Student: This site on Moraxella 2-amino-4-hydroxy-6-hydroxymethyldihydropteridine diphosphokinase mixes greasy side chains with charges and exposed backbone. How does an antibody Fv cover such a surface without leaving polar groups unpaired?

The target is: MIHQYIIALGSNHDSQMSFKIALDELKSWGDVDLSSVIIGKDFTGKTELIYHNAVMMIKLYKPMNYDKFNGVLKNIETQCGREQNNLKKDSLKKVAILKVPMDLDILAYYENDEWCIIKKRLPFKNHEKTGLIEIAPFLLMKPYS

The starting Fv is: VH: QVQLQESGPGLVKPSETLSLTCTVSGFSVSSHRWHWVRQAPGKGLEWLGVIYPDGSTDYNTPFTSRLTISVDTSKNQFSLKLSSVTAADTAVYYCARLYSSYLDHWGQGTLVTVSS VL: EIVLTQSPDFQSVTPKEKVTITCRASQSVLETLHWYQQKPDQSPKLLIKHASTLLSGIPSRFSGSGSGTDFTLTINSLEAEDAATYYCQQNLNGRTTFGQGTKLEIK

Here is the predicted structure of the unmutated complex.
Amino acid sequence: MIHQYIIALGSNHDSQMSFKIALDELKSWGDVDLSSVIIGKDFTGKTELIYHNAVMMIKLYKPMNYDKFNGVLKNIETQCGREQNNLKKDSLKKVAILKVPMDLDILAYYENDEWCIIKKRLPFKNHEKTGLIEIAPFLLMKPYS
Amino acid sequence: QVQLQESGPGLVKPSETLSLTCTVSGFSVSSHRWHWVRQAPGKGLEWLGVIYPDGSTDYNTPFTSRLTISVDTSKNQFSLKLSSVTAADTAVYYCARLYSSYLDHWGQGTLVTVSS
Amino acid sequence: EIVLTQSPDFQSVTPKEKVTITCRASQSVLETLHWYQQKPDQSPKLLIKHASTLLSGIPSRFSGSGSGTDFTLTINSLEAEDAATYYCQQNLNGRTTFGQGTKLEIK
Repeated sequence: MIHQYIIALGSNHDSQMSFKIALDELKSWGDVDLSSVIIGKDFTGKTELIYHNAVMMIKLYKPMNYDKFNGVLKNIETQCGREQNNLKKDSLKKVAILKVPMDLDILAYYENDEWCIIKKRLPFKNHEKTGLIEIAPFLLMKPYS
Repeated sequence: QVQLQESGPGLVKPSETLSLTCTVSGFSVSSHRWHWVRQAPGKGLEWLGVIYPDGSTDYNTPFTSRLTISVDTSKNQFSLKLSSVTAADTAVYYCARLYSSYLDHWGQGTLVTVSS
Repeated sequence: EIVLTQSPDFQSVTPKEKVTITCRASQSVLETLHWYQQKPDQSPKLLIKHASTLLSGIPSRFSGSGSGTDFTLTINSLEAEDAATYYCQQNLNGRTTFGQGTKLEIK
């Protein structure tokens, strides 16, 4: 039974509305604590768009397995206006593909008295490390393989 | 039970260095972020700076040349030094824990008076 | 630097009245805006985190709302013990600022 998740939030488009939608929805599912929001350029250097990044701890009112919770996160991304791939309908969609209204990614979950990191998210990105120092620094000291 | 307690001289002469220590119980000082915040008499709260678990610091802009925040893990303490003080530095000084983006635990505060 | 401007600076209020305090940020702080109560000769006490989430043990007459730049703390039926100074606070990019404070006194 999983009651706690740590998630990464990222937005480079309409970030004020996107964070409002995400936080309001997630507050309905649990007690949330958001790290300081970090404003910076795209980590990959692929765009000049400005990202807002944060890390969140959520303590769910009712337990939810990974697939169900990930489904909740994907629904919130859709509410924030995350555009599906519609390139066949719009020849100028390349700019829209670079826009990310909201990305919500599970970094870790708490199960069996232990925090479990999602291995494919490792190594943590610099902005994720900054947020984790603020709400879950123990994840930065945890060994992984 | 978490407790924060400020200690240090209550009187400091102008041009000297103000030095305070915050003693932490209930948490390891090296596992959290720690703030210094002050409040001049009759005035509002003013953030001075933060120290991170890795020993790095970030200071409020007016204080970058005068402020040093440090940690002593062997005593479970963190400290503030503010150099070249004037009467404008007279205030109640608080230590606090920064968790998430808010201050959830505060010391009781200590008044420091800068006077000849 | 993000400036937080509270309104009013001071208000004298009658018990059981509704009190509204506002905090305006010079740029968006999203929902990372927190409210504190400070009684005379005491340390500040966190009341509300993340704009609207009431801390455990805080009376339900307190509430918060807002996002972006405009935030509100509301006391629905003021009690004498609510006479205090109230501060908003933000920490965008790891740099904390406080509003200038709003002092409430009982008539």

Tutor: We can compare mutants, though all structures and effects here come from computation, not experiment. H: and L: mark the binder's heavy and light chains, and unprefixed residues are the target's. Numbering runs sequentially along each chain.

Student: Determine whether binding rises after H:Y102D/L:N91Q/L:N93S.

Tutor: No, it is predicted to fall sharply, and no reliable pose emerges. In the parent sequence, H:Y102 hydrogen-bonds to D33, L:N91 to S36, and L:N93 to the backbone of V37 and I39. Aspartate beside D33 may be repelled, but any of these mutations could contribute.

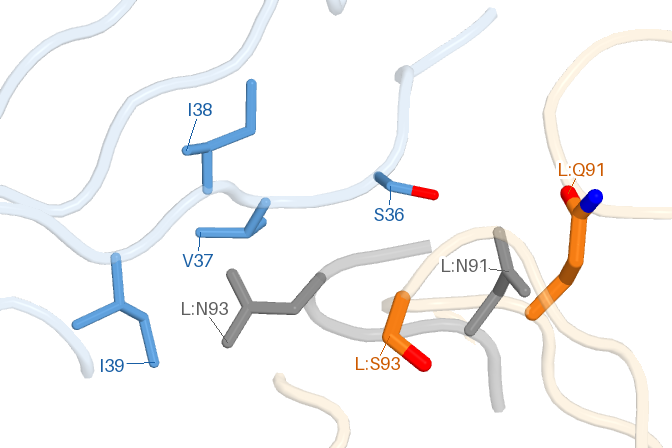
L:N93S and L:N91Q near S36, V37 and I39, with old side chains gray, new ones orange and target residues blue. In every panel, a dashed line is a polar contact in that particular model; the text goes by what most predictions agree on, which may be fewer bonds.

Student: Does L:L30D/L:T53W make the Fv bind better?

Tutor: No, modelled binding is far worse, with no dependable pose. L:L30 rests against Q16, F19 and V37, while L:T53 only grazes K27 and D31. Burying a charge in place of leucine is a plausible cause, though not isolated.

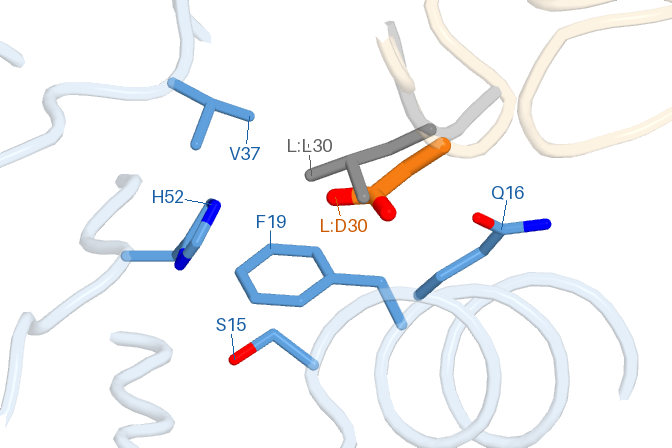
L:L30D overlaid on the parent pose, near Q16, F19 and V37.

Student: True or false: L:T96L costs some binding.

Tutor: False; it gains predicted binding and becomes the parent sequence. Neither residue makes steady target contact, so the effect seems indirect. H:L98 now meets E134 and H:S101 hydrogen-bonds to the L34 backbone, while H:R33 loses its bond to the E134 backbone and H:Y52 leaves I133.

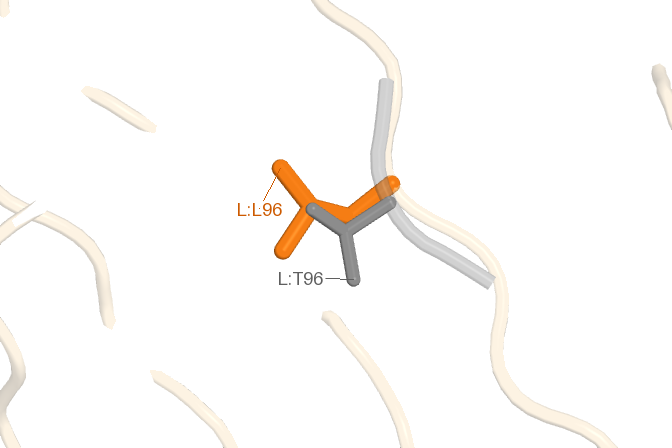
L:T96L, with no target residue close enough to draw.

Student: Determine whether binding rises after L:T32Y/L:N91L/L:N93W.

Tutor: No, the prediction drops steeply and gives no trustworthy pose. L:T32 only brushes L34, S35 and V37, but the asparagines hydrogen-bond along S36, V37 and I39. Leucine cannot supply a side-chain hydrogen bond, and the aromatic rings may crowd this stretch.

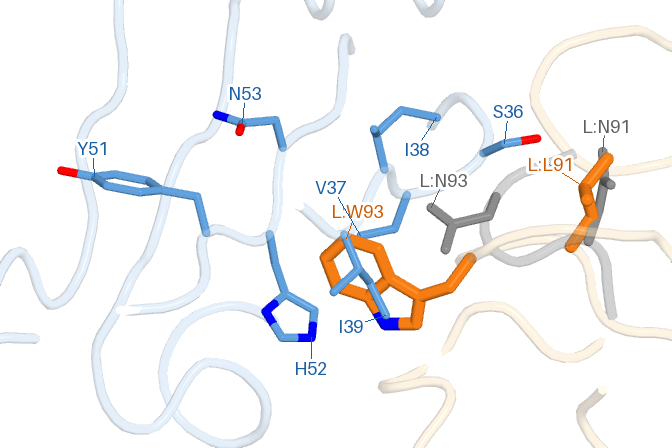
L:N93W and L:N91L overlaid on the parent pose, near S36, V37 and I39.

Student: Does H:S31I/H:S101H improve binding?

Tutor: No, it is expected to bind far worse, and its placement is uncertain. H:S31 skims I133 and P137, whereas H:S101 bonds to the L34 backbone. Histidine may be too bulky for that close approach.

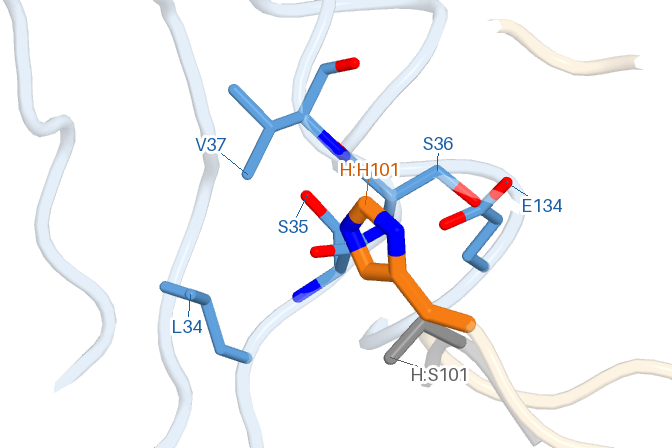
H:S101H overlaid on the parent pose, near L34, S35 and E134.

Student: True or false: L:L92Y would cost some binding.

Tutor: True, predicted binding falls. Leucine lies against V37 and I39. Tyrosine keeps V37 and adds a backbone hydrogen bond there, but gives up I39. H:L98 also loses E134 and H:S101 loses L34, suggesting that the larger ring disturbs the heavy chain's fit.

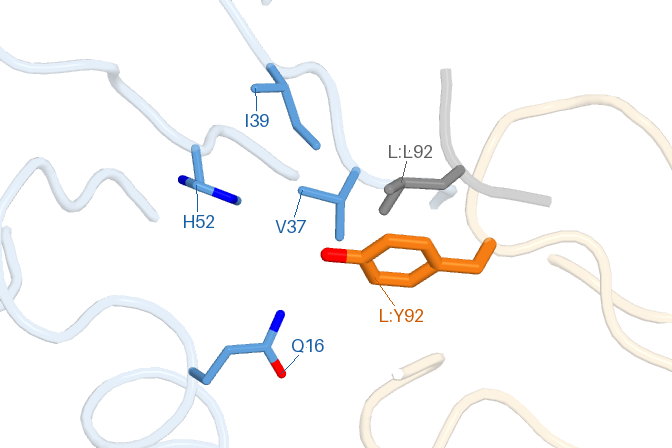
L:L92Y with Q16, V37, I39 and H52.

Student: Determine whether binding rises after L:L30H/L:H50F.

Tutor: No, computed binding falls a long way, without a settled pose. Histidine brings polarity to leucine's patch of Q16, F19, V37 and H52. Meanwhile L:H50 sits against D33 and L34, making a hydrogen bond to the L34 backbone that phenylalanine's ring cannot. Either change could matter.

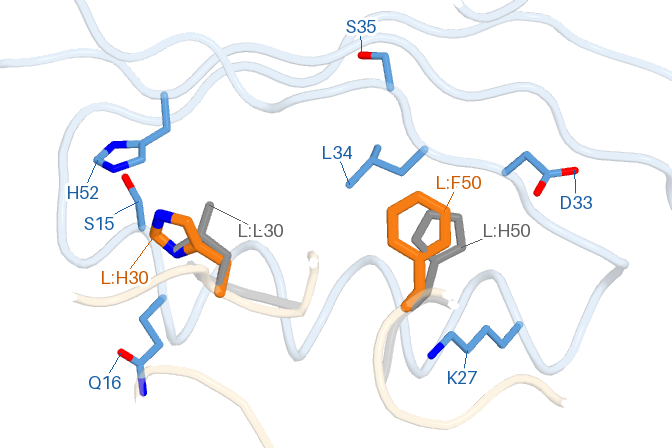
L:L30H and L:H50F overlaid on the parent pose, near Q16, D33, L34 and H52.

Student: Does L:L30F/L:T32L make it bind better?

Tutor: Yes, predicted binding goes up, and this becomes the parent sequence. In CDR-L1, L:F30 keeps leucine's partners and adds S15, while L:L32 nestles against L34, S36 and V37 where threonine hardly reached. L:L92 gains a backbone bond to V37, although L:N93 loses its bonds to V37 and I39, and H:L98 leaves E134. Fuller nonpolar packing probably helps, but the credit belongs to the pair.

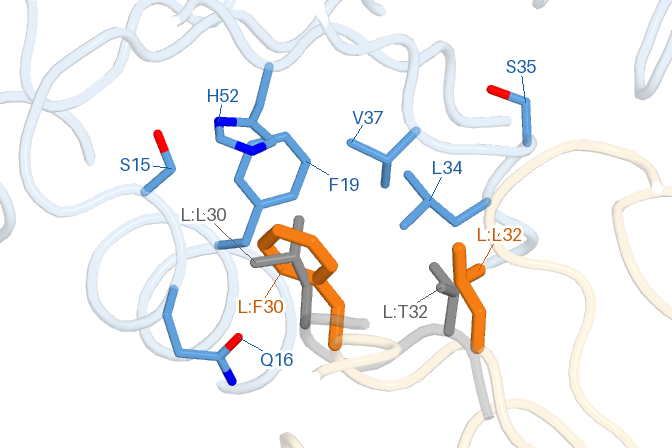
L:L30F and L:T32L with S15, F19, L34 and V37.

Student: True or false: L:F30S costs some binding.

Tutor: True, much of the modelled binding is lost, along with any reliable pose. Serine is presumably too small and polar to replace a ring spanning S15, Q16, F19, V37 and H52.

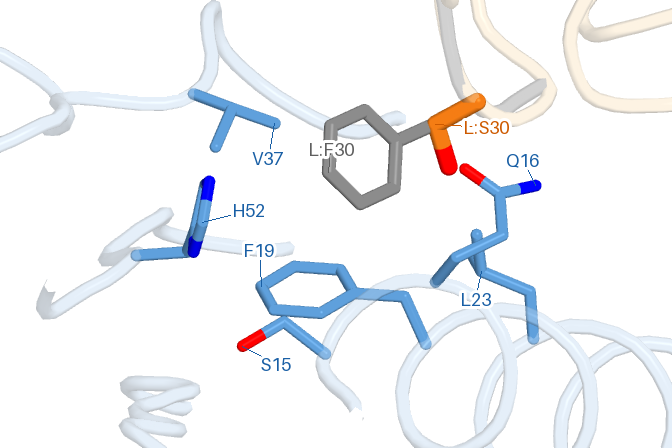
L:F30S overlaid on the parent pose, near Q16, F19 and H52.

Student: Determine whether binding rises after L:L32K.

Tutor: No, it is predicted to plunge, with no clear pose. Leucine's partners, L34, S36 and V37, offer no negative charge, so burying lysine there is probably costly.

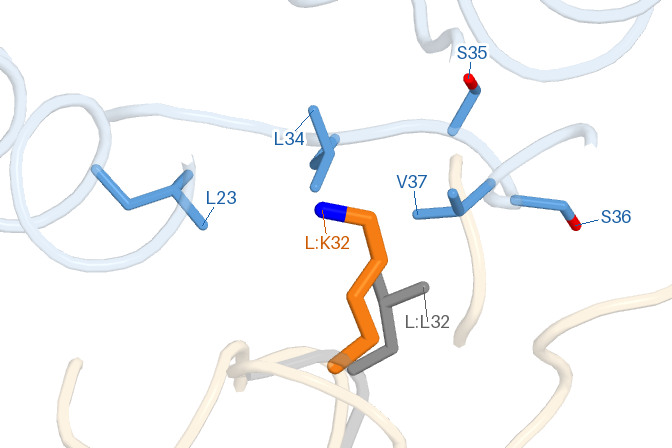
L:L32K overlaid on the parent pose, near L34, S36 and V37.

Student: Does H:R33P/L:E31N improve binding?

Tutor: No, computed binding stays about the same, so the parent sequence stands. The salt bridges from H:R33 to E134 and L:E31 to K27 disappear, but so does the like-charge pairing of L:E31 with D24. Asparagine keeps L23, proline meets I133, and H:L98 regains E134. These changes may cancel.

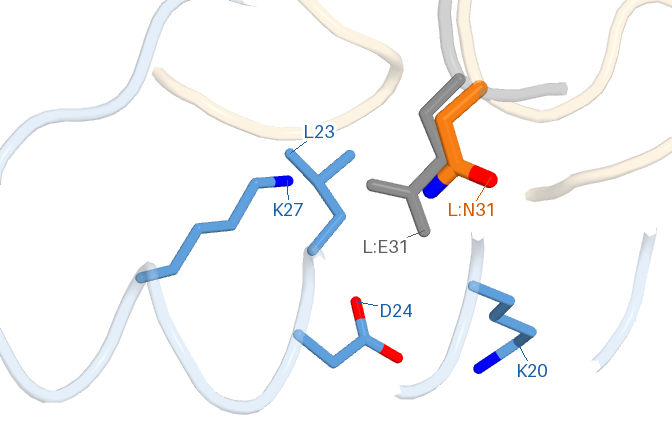
L:E31N with K20, L23, D24 and K27.

Student: True or false: L:K49H would cost some binding.

Tutor: False; predicted binding is about level, and the mutation is not kept. This framework lysine forms salt bridges with D31 and D33, whereas histidine makes no lasting contact. The pose shifts, bringing H:R33 to D33 and L34, and H:Y52 to E134. That may compensate, even as CDR-H3 loses some contacts.

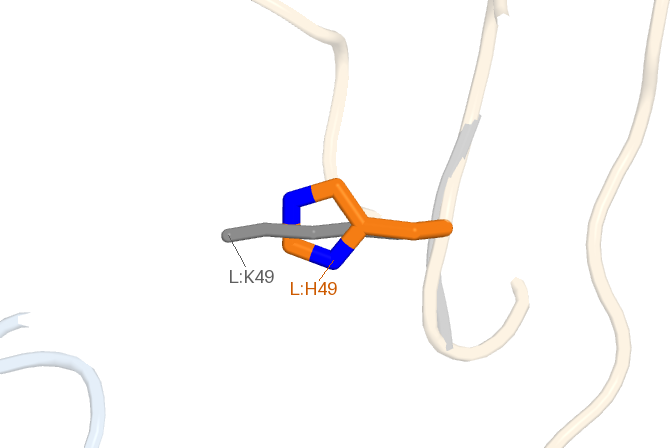
L:K49H with the old binder overlaid on the new pose and no target residue close enough to draw.

Student: Determine whether binding rises after H:S101F/L:F30D/L:G94H.

Tutor: No, it falls heavily in the prediction, and the pose is unresolved. H:S101 and L:G94 lightly touch L34 and S36 respectively, and may lack room for rings. Replacing L:F30 with a charge beside F19 could be enough, given the serine result.

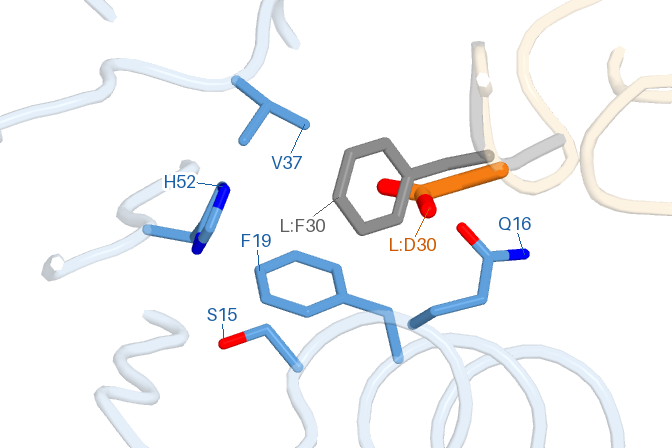
L:F30D overlaid on the parent pose, near F19, V37 and H52.

Student: Does L:S28F make it bind better?

Tutor: No, expected binding hardly changes, so serine stays. A hydrogen bond to Q16 gives way to packing against it, and L:F30 loses S15. It looks like an even trade.

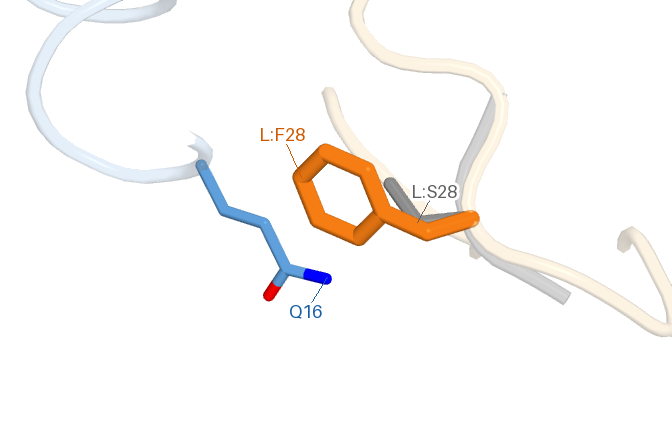
L:S28F beside Q16.

Student: True or false: L:F30T costs some binding.

Tutor: True, the predicted loss is large. The Fv adopts a different pose, in which threonine has no steady partner. Like serine, it seems unable to cover the patch around F19.

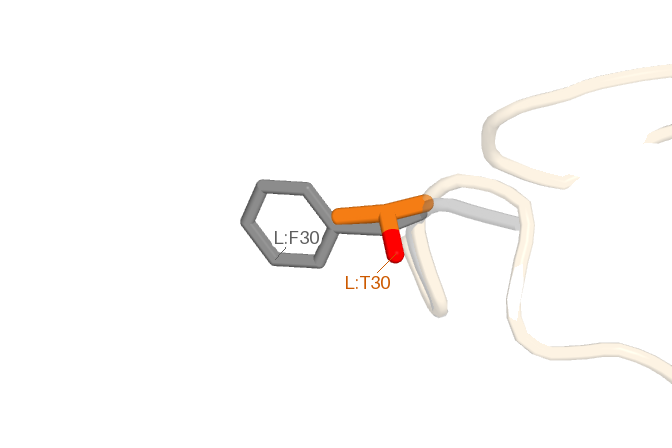
L:F30T with the old binder overlaid on the new pose and no target residue close enough to draw.

Student: Determine whether binding rises after H:Y102D/L:F30L/L:T53I.

Tutor: No, modelled binding drops greatly, with no credible pose. Leucine at L:30 is tolerated in earlier parents, and L:T53 scarcely reaches K27 and D31. Suspicion therefore falls on replacing H:Y102 with an acid next to D33, though no mutant tests that alone.

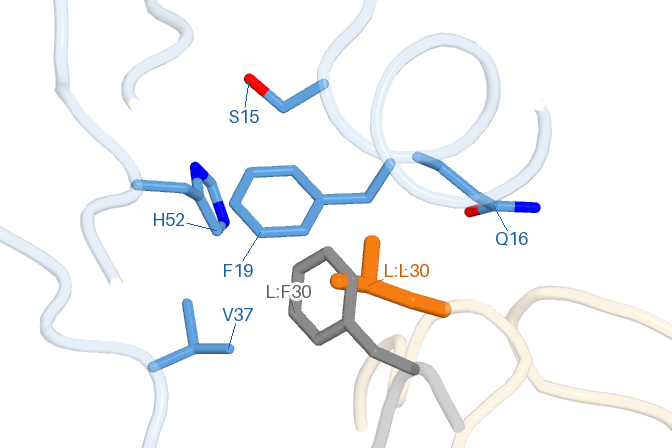
L:F30L with Q16, F19, V37 and H52.

Student: Does H:S31E/H:R33P/H:Y99T improve binding?

Tutor: Yes, predicted binding goes up, making this the parent sequence. H:E31 only grazes P137, as serine does. Proline gives up the E134 salt bridge, and threonine loses tyrosine's packing on D33 and I135. Elsewhere, H:Y52 regains I133 and H:L98 regains E134, while L:F30 and L:L32 leave V37. Smaller side chains may let the heavy chain reseat, but the contacts do not clearly explain the gain.

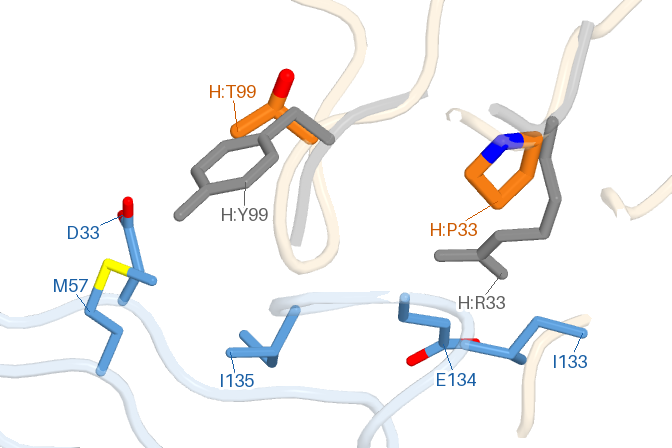
H:Y99T and H:R33P with D33, I133, E134 and I135.

Student: Which design is best overall?

Tutor: That mutant, carrying H:S31E/H:R33P/H:Y99T and L:L30F/L:T32L/L:T96L. It is predicted to bind far better than the start, with a confidently modelled interface.

Its sequence is: VH: QVQLQESGPGLVKPSETLSLTCTVSGFSVSEHPWHWVRQAPGKGLEWLGVIYPDGSTDYNTPFTSRLTISVDTSKNQFSLKLSSVTAADTAVYYCARLTSSYLDHWGQGTLVTVSS VL: EIVLTQSPDFQSVTPKEKVTITCRASQSVFELLHWYQQKPDQSPKLLIKHASTLLSGIPSRFSGSGSGTDFTLTINSLEAEDAATYYCQQNLNGRLTFGQGTKLEIK

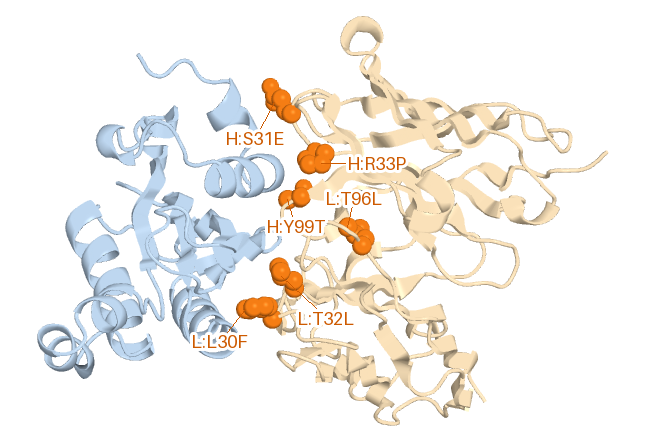
The final complex, with the target pale blue, the binder pale orange and side chains that differ from the start as orange spheres.

Student: What does this target want from a binder?

Tutor: The predictions favor a large hydrophobic side chain at L:30, with phenylalanine against Q16, F19 and H52, together with leucine at L:32 against L34 and S36. They prefer leucine to tyrosine at L:92, beside V37, and to threonine at L:96, away from the target. The favored design keeps hydrogen bonds from H:Y102 to D33 and from H:S100, H:S101 and L:H50 to the L34 backbone, while CDR-H2 covers I133 and H:L98 meets E134. The salt bridges tested appear replaceable.

The clearest things to avoid are small polar residues at L:30 and lysine at L:32. The predictions also disfavor aspartate at L:30 or H:102, rings at H:101, and replacing L:N91 and L:N93, although that evidence comes only from combined mutations.